Engineer: The target is Trafficking protein particle complex subunit 2: MGTYHFLIVGQHEGLVYEMNFIGNQKDQQSFDEHRHLIHFVGHNSLDVINETRLSTNAMYLKTVDRFNEWFVSAFVTASHAKFIMLHDIKNDEGIKNFFNDAYEHYIKLCMNPFYNCKSYISSPSFDKKIQYLGRKFLAV

The starting minibinder is: SSDDEDDEGLTPEERRRRRRRILASMIAQVRAIIIFLQKRLIYYIERGASDRLIQRTRRQLHRSFEFLADLKEQYRAT

The two are predicted to dock like this:
């Protein structure tokens, strides 16, 4: 099984959401302590994502960069939110399906007047949906 | 004082050791990333890649060295 780290970075380049797909509680504690590294890899990919976006009309950009063992796959919305997946195994179809469905949930959340999707998303309902997508498409 | 545990059942000393171990792990991983980017930069230069690709790789490398320096400072301060 692979390791996946999902990030949403807003147009303002600030973190809007993160979710890690780790099935072991001990591994989850280790991830929480490695969070700075995950954010560094994600932010170090923003230039490549921005450049790749300009070369296509597709929202799904596929794998856009690599940092040693980490692949970076991206999906950019019409409103310029960036969905980023850091992963250590190749799974283009799973990641593509994950992003498409996560985007539908993101849009619905942003239409809710009680959630400011320009700031960090703190929604248990959204977390549950994203966790389900991880199980469905990423086998986590 | 050795009986003071956090919500995860760790003493202050155990938290410090864990933090240092995690920082060391992150430092090692960032060093591996730096080596990877240095190899990529050399490859681009030797292949005559565009200035855009070369400068983008230089920026990634610069940010990586900055992050490494920050992690080392956190390790030293722990």
């Amino acid at each position: 099984m692979g390791t996946y780290h999902f990030l949403i970075v807003g147009q303002h380049e600030g973190l809007v959401y993160e979710m890690n797909f780790i099935g072991n509680q001990k591994d989850q504690q280790s991830f929480d302590e490695h969070r700075h590294l995950i954010h560094f890899v994600g932010h170090n990919s923003l230039d490549v994502i921005n450049e790749t976006r300009l070369s296509t009309n597709a929202m799904y950009l596929k794998t856009v960069d690599r940092f040693n063992e980490w692949f970076v796959s991206a999906f950019v919305t019409a409103s310029h939110a960036k969905f980023i997946m850091l992963h250590d195994i190749k799974n283009d179809e799973g990641i593509k399906n994950f992003f498409n469905d996560a985007y539908e949930h993101y849009i619905k959340l942003c239409m809710n007047p009680f959630y400011n999707c320009k700031s960090y998303i703190s929604s248990p309902s959204f977390d549950k949906k994203i966790q389900y997508l991880g199980r469905k498409f990423l086998a986590v | 004082s050795s009986d003071d545990e956090d919500d995860e059942g760790l003493t202050p000393e155990e938290r410090r050791r864990r933090r240092r171990r995690i920082l060391a792990s992150m430092i090692a991983q960032v060093r591996a990333i730096i080596i990877f980017l240095q190899k990529r930069l050399i490859y681009y230069i030797e292949r005559g890649a565009s200035d855009r690709l070369i400068q983008r790789t230089r920026r990634q490398l610069h940010r990586s060295f900055e992050f490494l320096a920050d992690l080392k400072e956190q390790y030293r301060a722990t």

Analyst: Every structure and binding effect discussed here is computed, not measured.

Engineer: The first step mutates the binder with p.Arg19Lys/p.Val30Phe/p.Ala32Asp/p.Arg56Leu. Arg56 lies against target Asp47 and Val48 and salt-bridges Glu51; the others only graze the target. What happens?

Analyst: Predicted binding is far weaker, with no reliable pose. Losing the charge pair may contribute, but the four mutations cannot be separated.

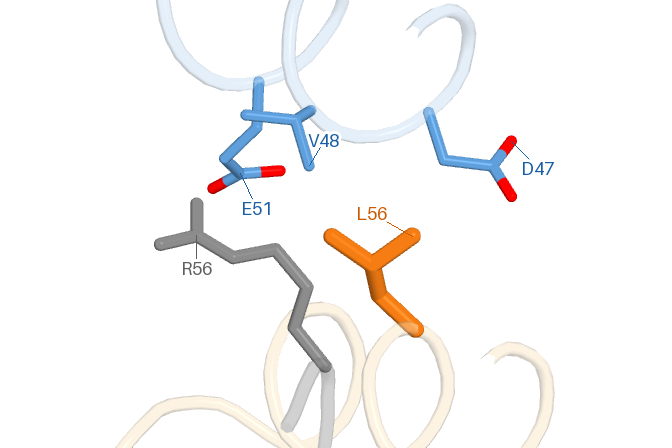
Binder p.Arg56Leu by target Asp47, Val48 and Glu51, with the old side chain gray, the new one orange and target residues blue. Only one of the repeated predictions is pictured each time, with dashes for its possible hydrogen bonds; the text follows the consensus of the predictions, so the two can differ.

Engineer: What about p.Phe36Leu/p.Leu37Val/p.Arg59Lys? Binder Phe36 covers target Arg66, Phe67 and Asn68, Leu37 meets target Phe67, and Arg59 pairs with target Asp47.

Analyst: It scores below the parent, still the starting design. Lys59 keeps the salt bridge, but Leu36 and Val37 hardly reach the target, suggesting these smaller hydrophobic side chains pack too loosely.

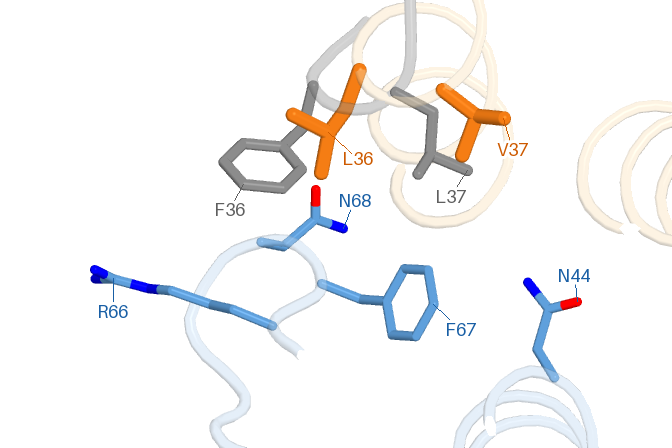
Binder p.Phe36Leu/p.Leu37Val near target Arg66, Phe67 and Asn68.

Engineer: Next is p.Gln29Trp/p.Arg40Tyr/p.Phe67Val. Gln29 touches target Leu37, Arg40 holds target Asp65 and the Arg66 backbone, and binder Phe67 rests on target His36, Leu37 and Phe40.

Analyst: This is predicted to bind far more weakly, and its placement is uncertain. Tyrosine cannot replace the charge, nor valine the broad ring; either could matter.

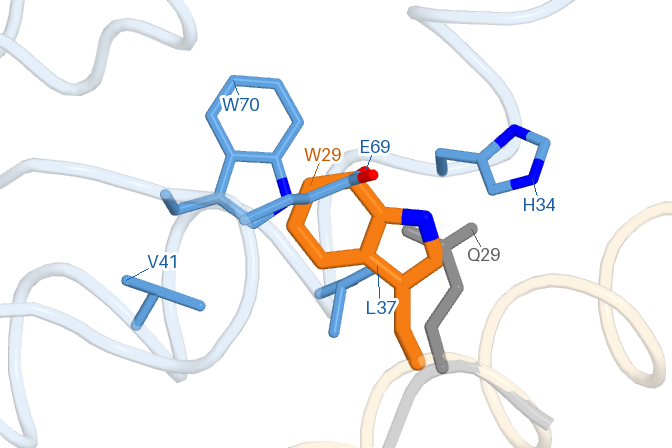
Binder p.Gln29Trp, overlaid on the parent's pose, near target His34, Leu37 and Trp70.

Engineer: And p.Ala32Gly/p.Phe36Gln/p.Ser64Thr? Ala32 brushes target Asn68, Phe36 covers target Arg66 through Asn68, and Ser64 touches target Phe40 and hydrogen-bonds to Asn44.

Analyst: It scores above the parent and replaces it. Binder Gln36 and Gln29 gain backbone hydrogen bonds with target Asn68, while Thr64 keeps serine's contacts. A polar amide plausibly suits this exposed loop backbone, though no mutation earns sole credit.

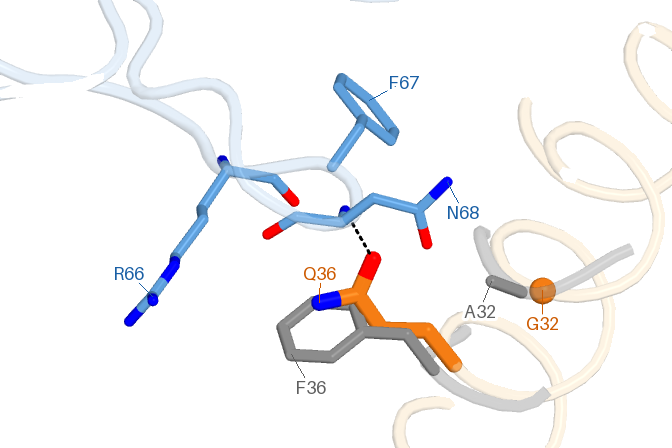
Binder p.Phe36Gln/p.Ala32Gly beside target Arg66, Phe67 and Asn68.

Engineer: Now p.Ile27Met/p.Arg52Gln/p.Leu53Ala. Only Arg52 has a steady contact, leaning on target Glu51.

Analyst: Predicted binding is stronger, making this the parent. Gln52 still meets target Glu51, and binder Gln36 now packs against target Phe67. Met27 and Ala53 stay off the interface, so the contacts explain little.

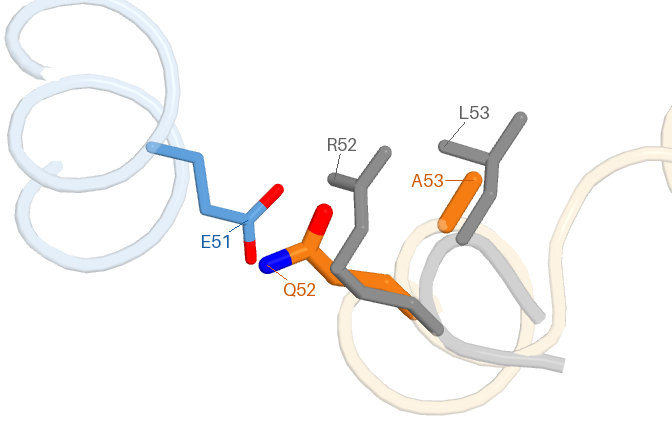
Binder p.Arg52Gln/p.Leu53Ala near target Glu51.

Engineer: How does p.Arg18Lys/p.Ile33Met/p.Gln38Lys fare? Arg18 grazes target Glu33, Ile33 touches target Phe67 and makes a backbone hydrogen bond with Asn68, and Gln38 has no steady partner.

Analyst: It scores about level, so the parent stays. Lys18 salt-bridges target Glu33, and the longer Met33 also reaches target Phe40 and Val41. Extra contacts need not improve a prediction.

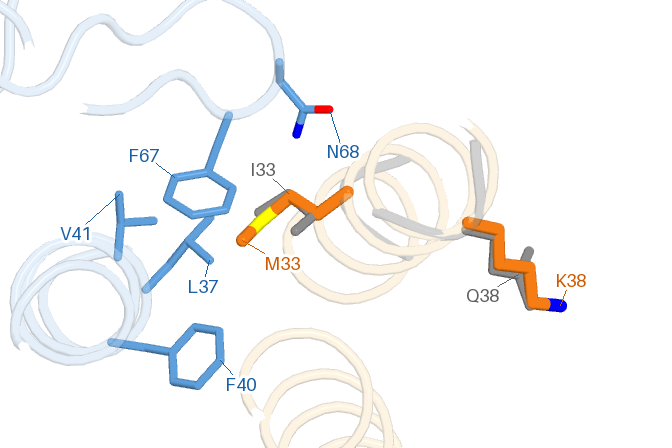
Binder p.Ile33Met/p.Gln38Lys with target Phe40, Val41, Phe67 and Asn68.

Engineer: Then p.Ile22Leu/p.Val30Ile/p.Gln36Val/p.Arg63His. On the target, Ile22 meets Glu33, Val30 skims Leu37, Gln36 engages Phe67 and the Asn68 backbone, and Arg63 pairs with Asp47.

Analyst: It scores far below the parent, without a trustworthy pose. Valine's side chain cannot hydrogen-bond and histidine is mostly neutral, so two polar links are probably lost.

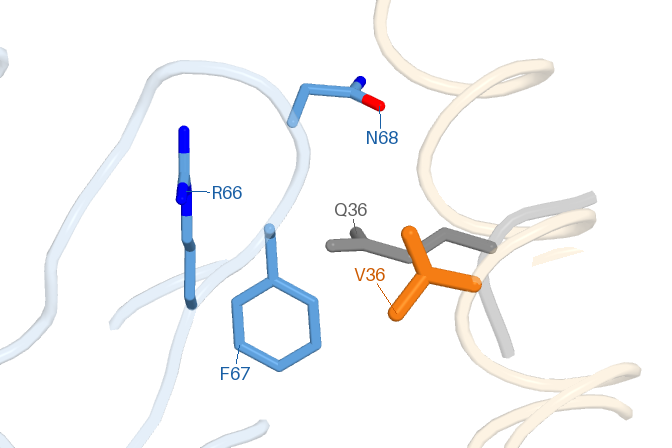
Binder p.Gln36Val by target Arg66, Phe67 and Asn68.

Engineer: Consider p.Gln29Asp/p.Gly32Phe/p.Leu37Phe. Gln29 contacts target Leu37 and Asn68, Gly32 lies near that asparagine, and binder Leu37 meets target Phe67.

Analyst: Predicted binding is much weaker, and no dependable complex emerges. A ring replacing glycine may crowd the target's loop, and aspartate may be unwelcome near target Glu69.

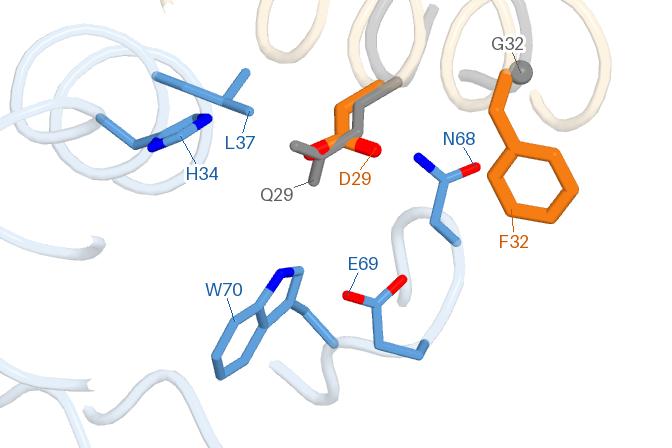
Binder p.Gln29Asp/p.Gly32Phe, overlaid on the parent's pose, near target Leu37, Asn68 and Glu69.

Engineer: What of p.Leu37Phe/p.Gln60His/p.Arg63Phe/p.Phe67Tyr? Leu37 touches target Phe67, Gln60 hydrogen-bonds to target Asp65 and the Asn44 backbone, Arg63 pairs with target Asp47, and binder Phe67 covers target Leu37 and Phe40.

Analyst: The variant scores far below the parent, with its position unresolved. Rings may fit poorly into that polar network, and tyrosine brings a hydroxyl to a hydrophobic patch.

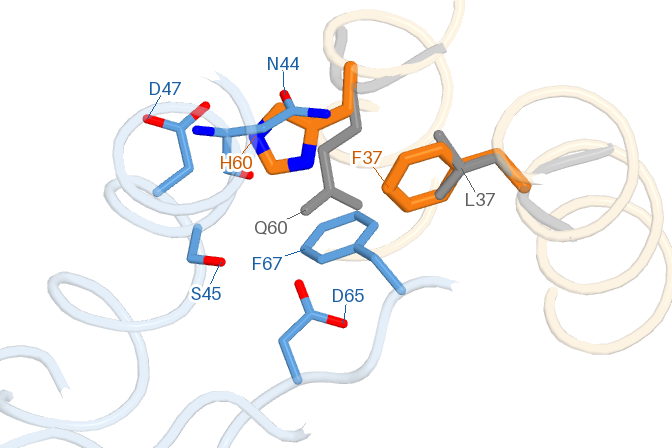
Binder p.Gln60His/p.Leu37Phe, overlaid on the parent's pose, near target Asn44, Asp65 and Phe67.

Engineer: And p.Leu37Phe/p.Gln52Leu/p.Arg59Pro? Leu37 meets target Phe67, Gln52 meets target Glu51, and Arg59 bridges target Asp47 and Glu51.

Analyst: It is predicted to bind much more weakly. Phe37 and Leu52 keep their partners, but Pro59 has none, and binder Gln60 loses its bond to target Asp65. Proline removes the charge and probably distorts the second helix.

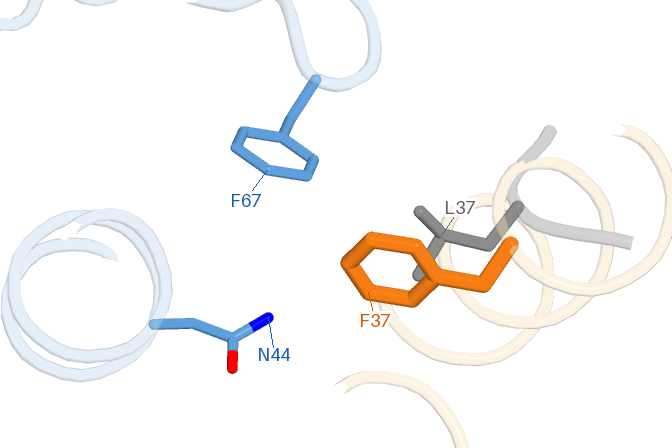
Binder p.Leu37Phe near target Asn44 and Phe67.

Engineer: Next comes p.Val30Gln/p.Arg40Gln/p.Arg56Met. Val30 skims target Leu37, while Arg40 and Arg56 salt-bridge target Asp65 and Glu51, respectively.

Analyst: Predicted binding is far weaker, with no credible pose. Both arginine replacements are neutral, which likely leaves those acids without their charge partners.

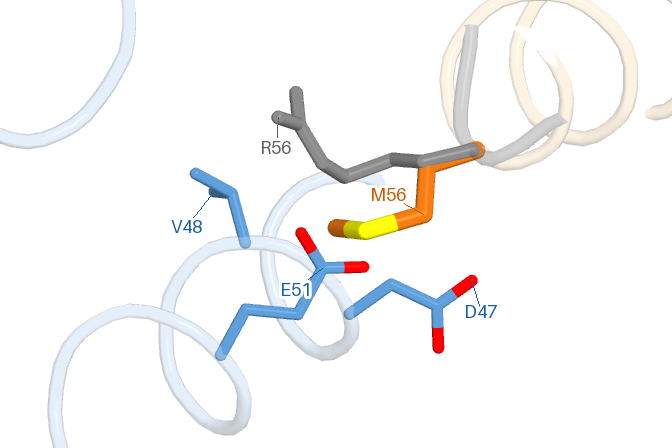
Binder p.Arg56Met, overlaid on the parent's pose, by target Asp47, Val48 and Glu51.

Engineer: What about p.Gln36Arg/p.Arg40Tyr/p.Gln52Met/p.Arg63Lys? Their target partners are Phe67 and Asn68 for Gln36, Asp65 and Arg66 for Arg40, Glu51 for Gln52, and Asp47 for Arg63.

Analyst: This scores far below the parent and cannot be placed reliably. Every replacement of binder Arg40 has fared this way, suggesting its salt bridge matters, although it never changes alone.

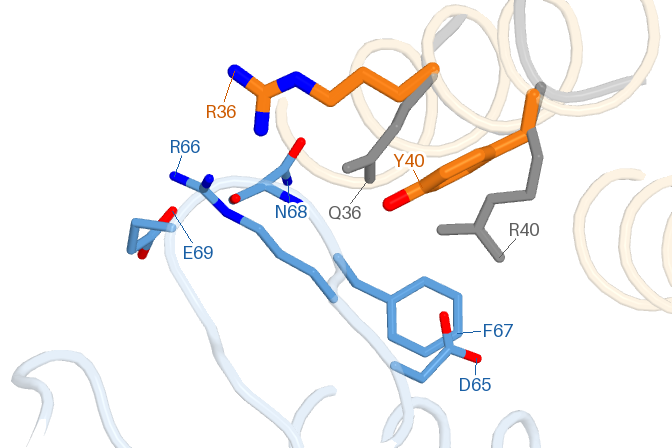
Binder p.Gln36Arg/p.Arg40Tyr, overlaid on the parent's pose, along target Asp65 through Glu69.

Engineer: Now p.Asp6Ser/p.Gln38Lys/p.Lys39Gly/p.Phe65Lys. None of these residues steadily contacts the target.

Analyst: It is predicted to bind more tightly and becomes the parent. Ser6 just brushes target Gln29, and the rest remain clear. The contacts don't explain the gain; a more positive charge might suit this acidic face.

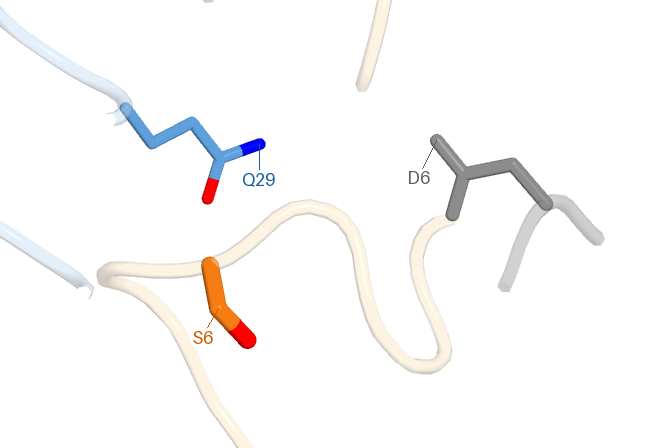
Binder p.Asp6Ser near target Gln29, with the old binder overlaid on the new pose.

Engineer: And p.Met26Glu/p.Gly32Ser/p.Arg56Leu? Met26 lies on target His34 and Leu37, Gly32 grazes target Asn68, and Arg56 spans target Asp47, Val48 and Glu51.

Analyst: Predicted binding is weaker. Glu26 and Ser32 gain hydrogen bonds to target His34 and Asn68, but binder Ile33 loses its own to Asn68. Leu56 preserves the packing without the salt bridge, hinting that charge matters there.

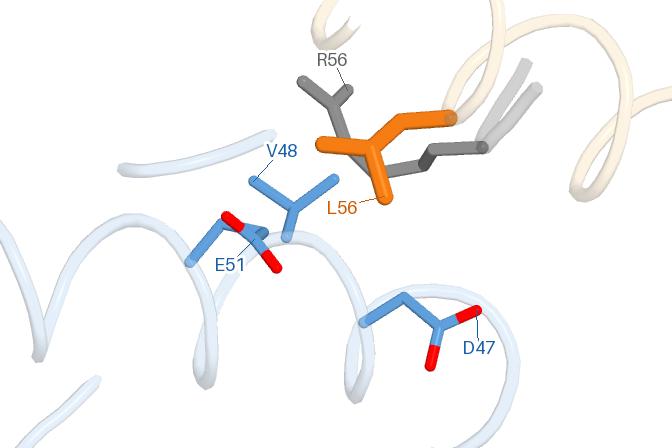
Binder p.Arg56Leu against target Asp47, Val48 and Glu51.

Engineer: How about p.Arg18Lys/p.Gln36Phe/p.Thr78Leu? Arg18 pairs with target Glu33, Gln36 touches target Phe67 and hydrogen-bonds to the Arg66 and Asn68 backbone, and Thr78 has no steady partner.

Analyst: It scores below the parent. Lys18 keeps its salt bridge and Leu78 stays clear. Phe36 packs against the same three target residues without hydrogen-bonding, and binder Gln29 and Ile33 lose their bonds to Asn68. That supports a preference for glutamine at 36.

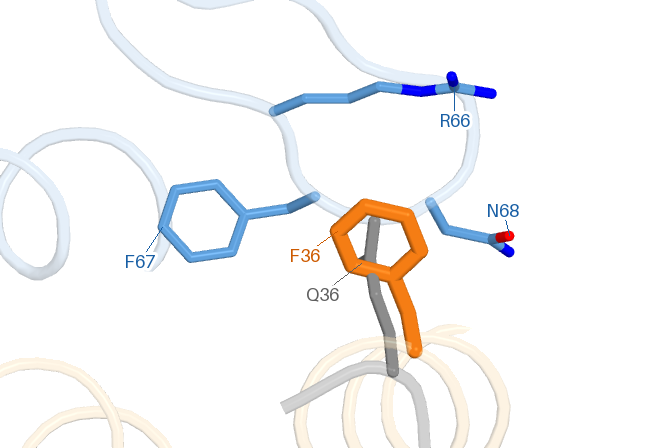
Binder p.Gln36Phe against target Arg66, Phe67 and Asn68.

Engineer: Then p.Arg18Phe/p.Arg56Gln/p.Arg59Phe/p.Phe67Trp. The arginines pair with target Glu33, Glu51 and Asp47, respectively, and binder Phe67 covers target His36, Leu37 and Phe40.

Analyst: It is predicted to bind far more weakly, with no convincing pose. Removing three positive charges probably hurts, and tryptophan may be too large for that patch.

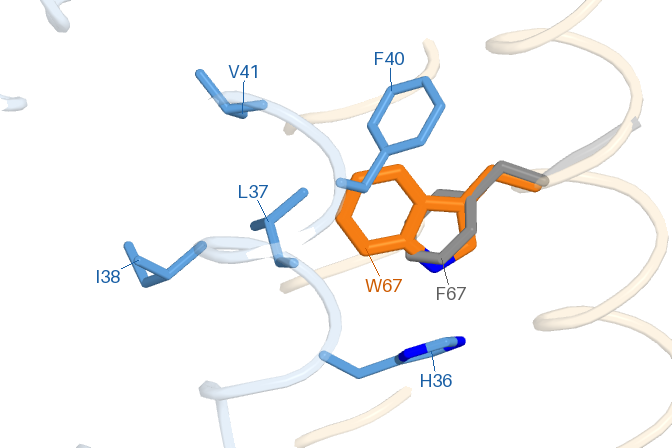
Binder p.Phe67Trp, overlaid on the parent's pose, by target His36, Leu37 and Phe40.

Engineer: Which design is best overall?

Analyst: The one combining p.Ala32Gly/p.Phe36Gln/p.Ser64Thr, p.Ile27Met/p.Arg52Gln/p.Leu53Ala and p.Asp6Ser/p.Gln38Lys/p.Lys39Gly/p.Phe65Lys. It scores far above the start, with a confidently predicted interface: SSDDESDEGLTPEERRRRRRRILASMMAQVRGIIIQLKGRLIYYIERGASDQAIQRTRRQLHRTKEFLADLKEQYRAT

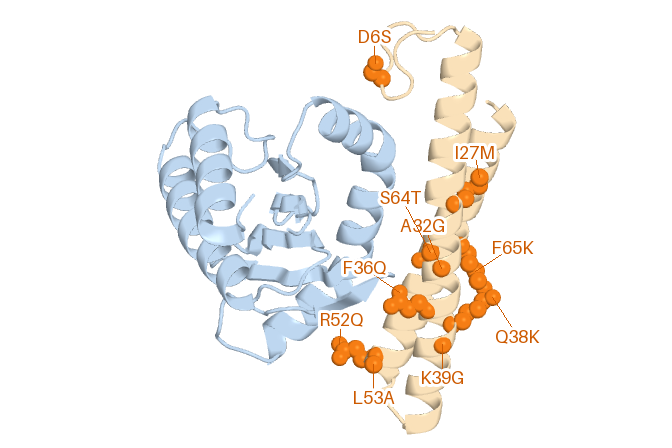
The final complex, target pale blue and binder pale orange, with side chains that differ from the start as orange spheres.

Engineer: What does this target want from a binder?

Analyst: The predictions favor positive charges facing its acids: binder Arg40 to target Asp65, Arg56 to Glu51, Arg59 and Arg63 to Asp47, and arginine or lysine at 18 to Glu33.

They favor hydrophobic packing too, with binder Ile22, Met26 and Phe67 along the target helix from Glu33 to Phe40, and binder Ile33 and Leu37 on target Phe67. Neutral polar groups supply hydrogen bonds: binder Gln36 to the target backbone at Arg66 and Asn68, and Gln60 and Thr64 to target Asn44. Binder position 32 seems best kept small.

Since mutations always come in groups, these preferences are inferences. The predictions argue against neutralizing those arginines, putting proline in the second helix, replacing binder Gln36 with a hydrophobic residue, or resizing binder Leu37 and Phe67.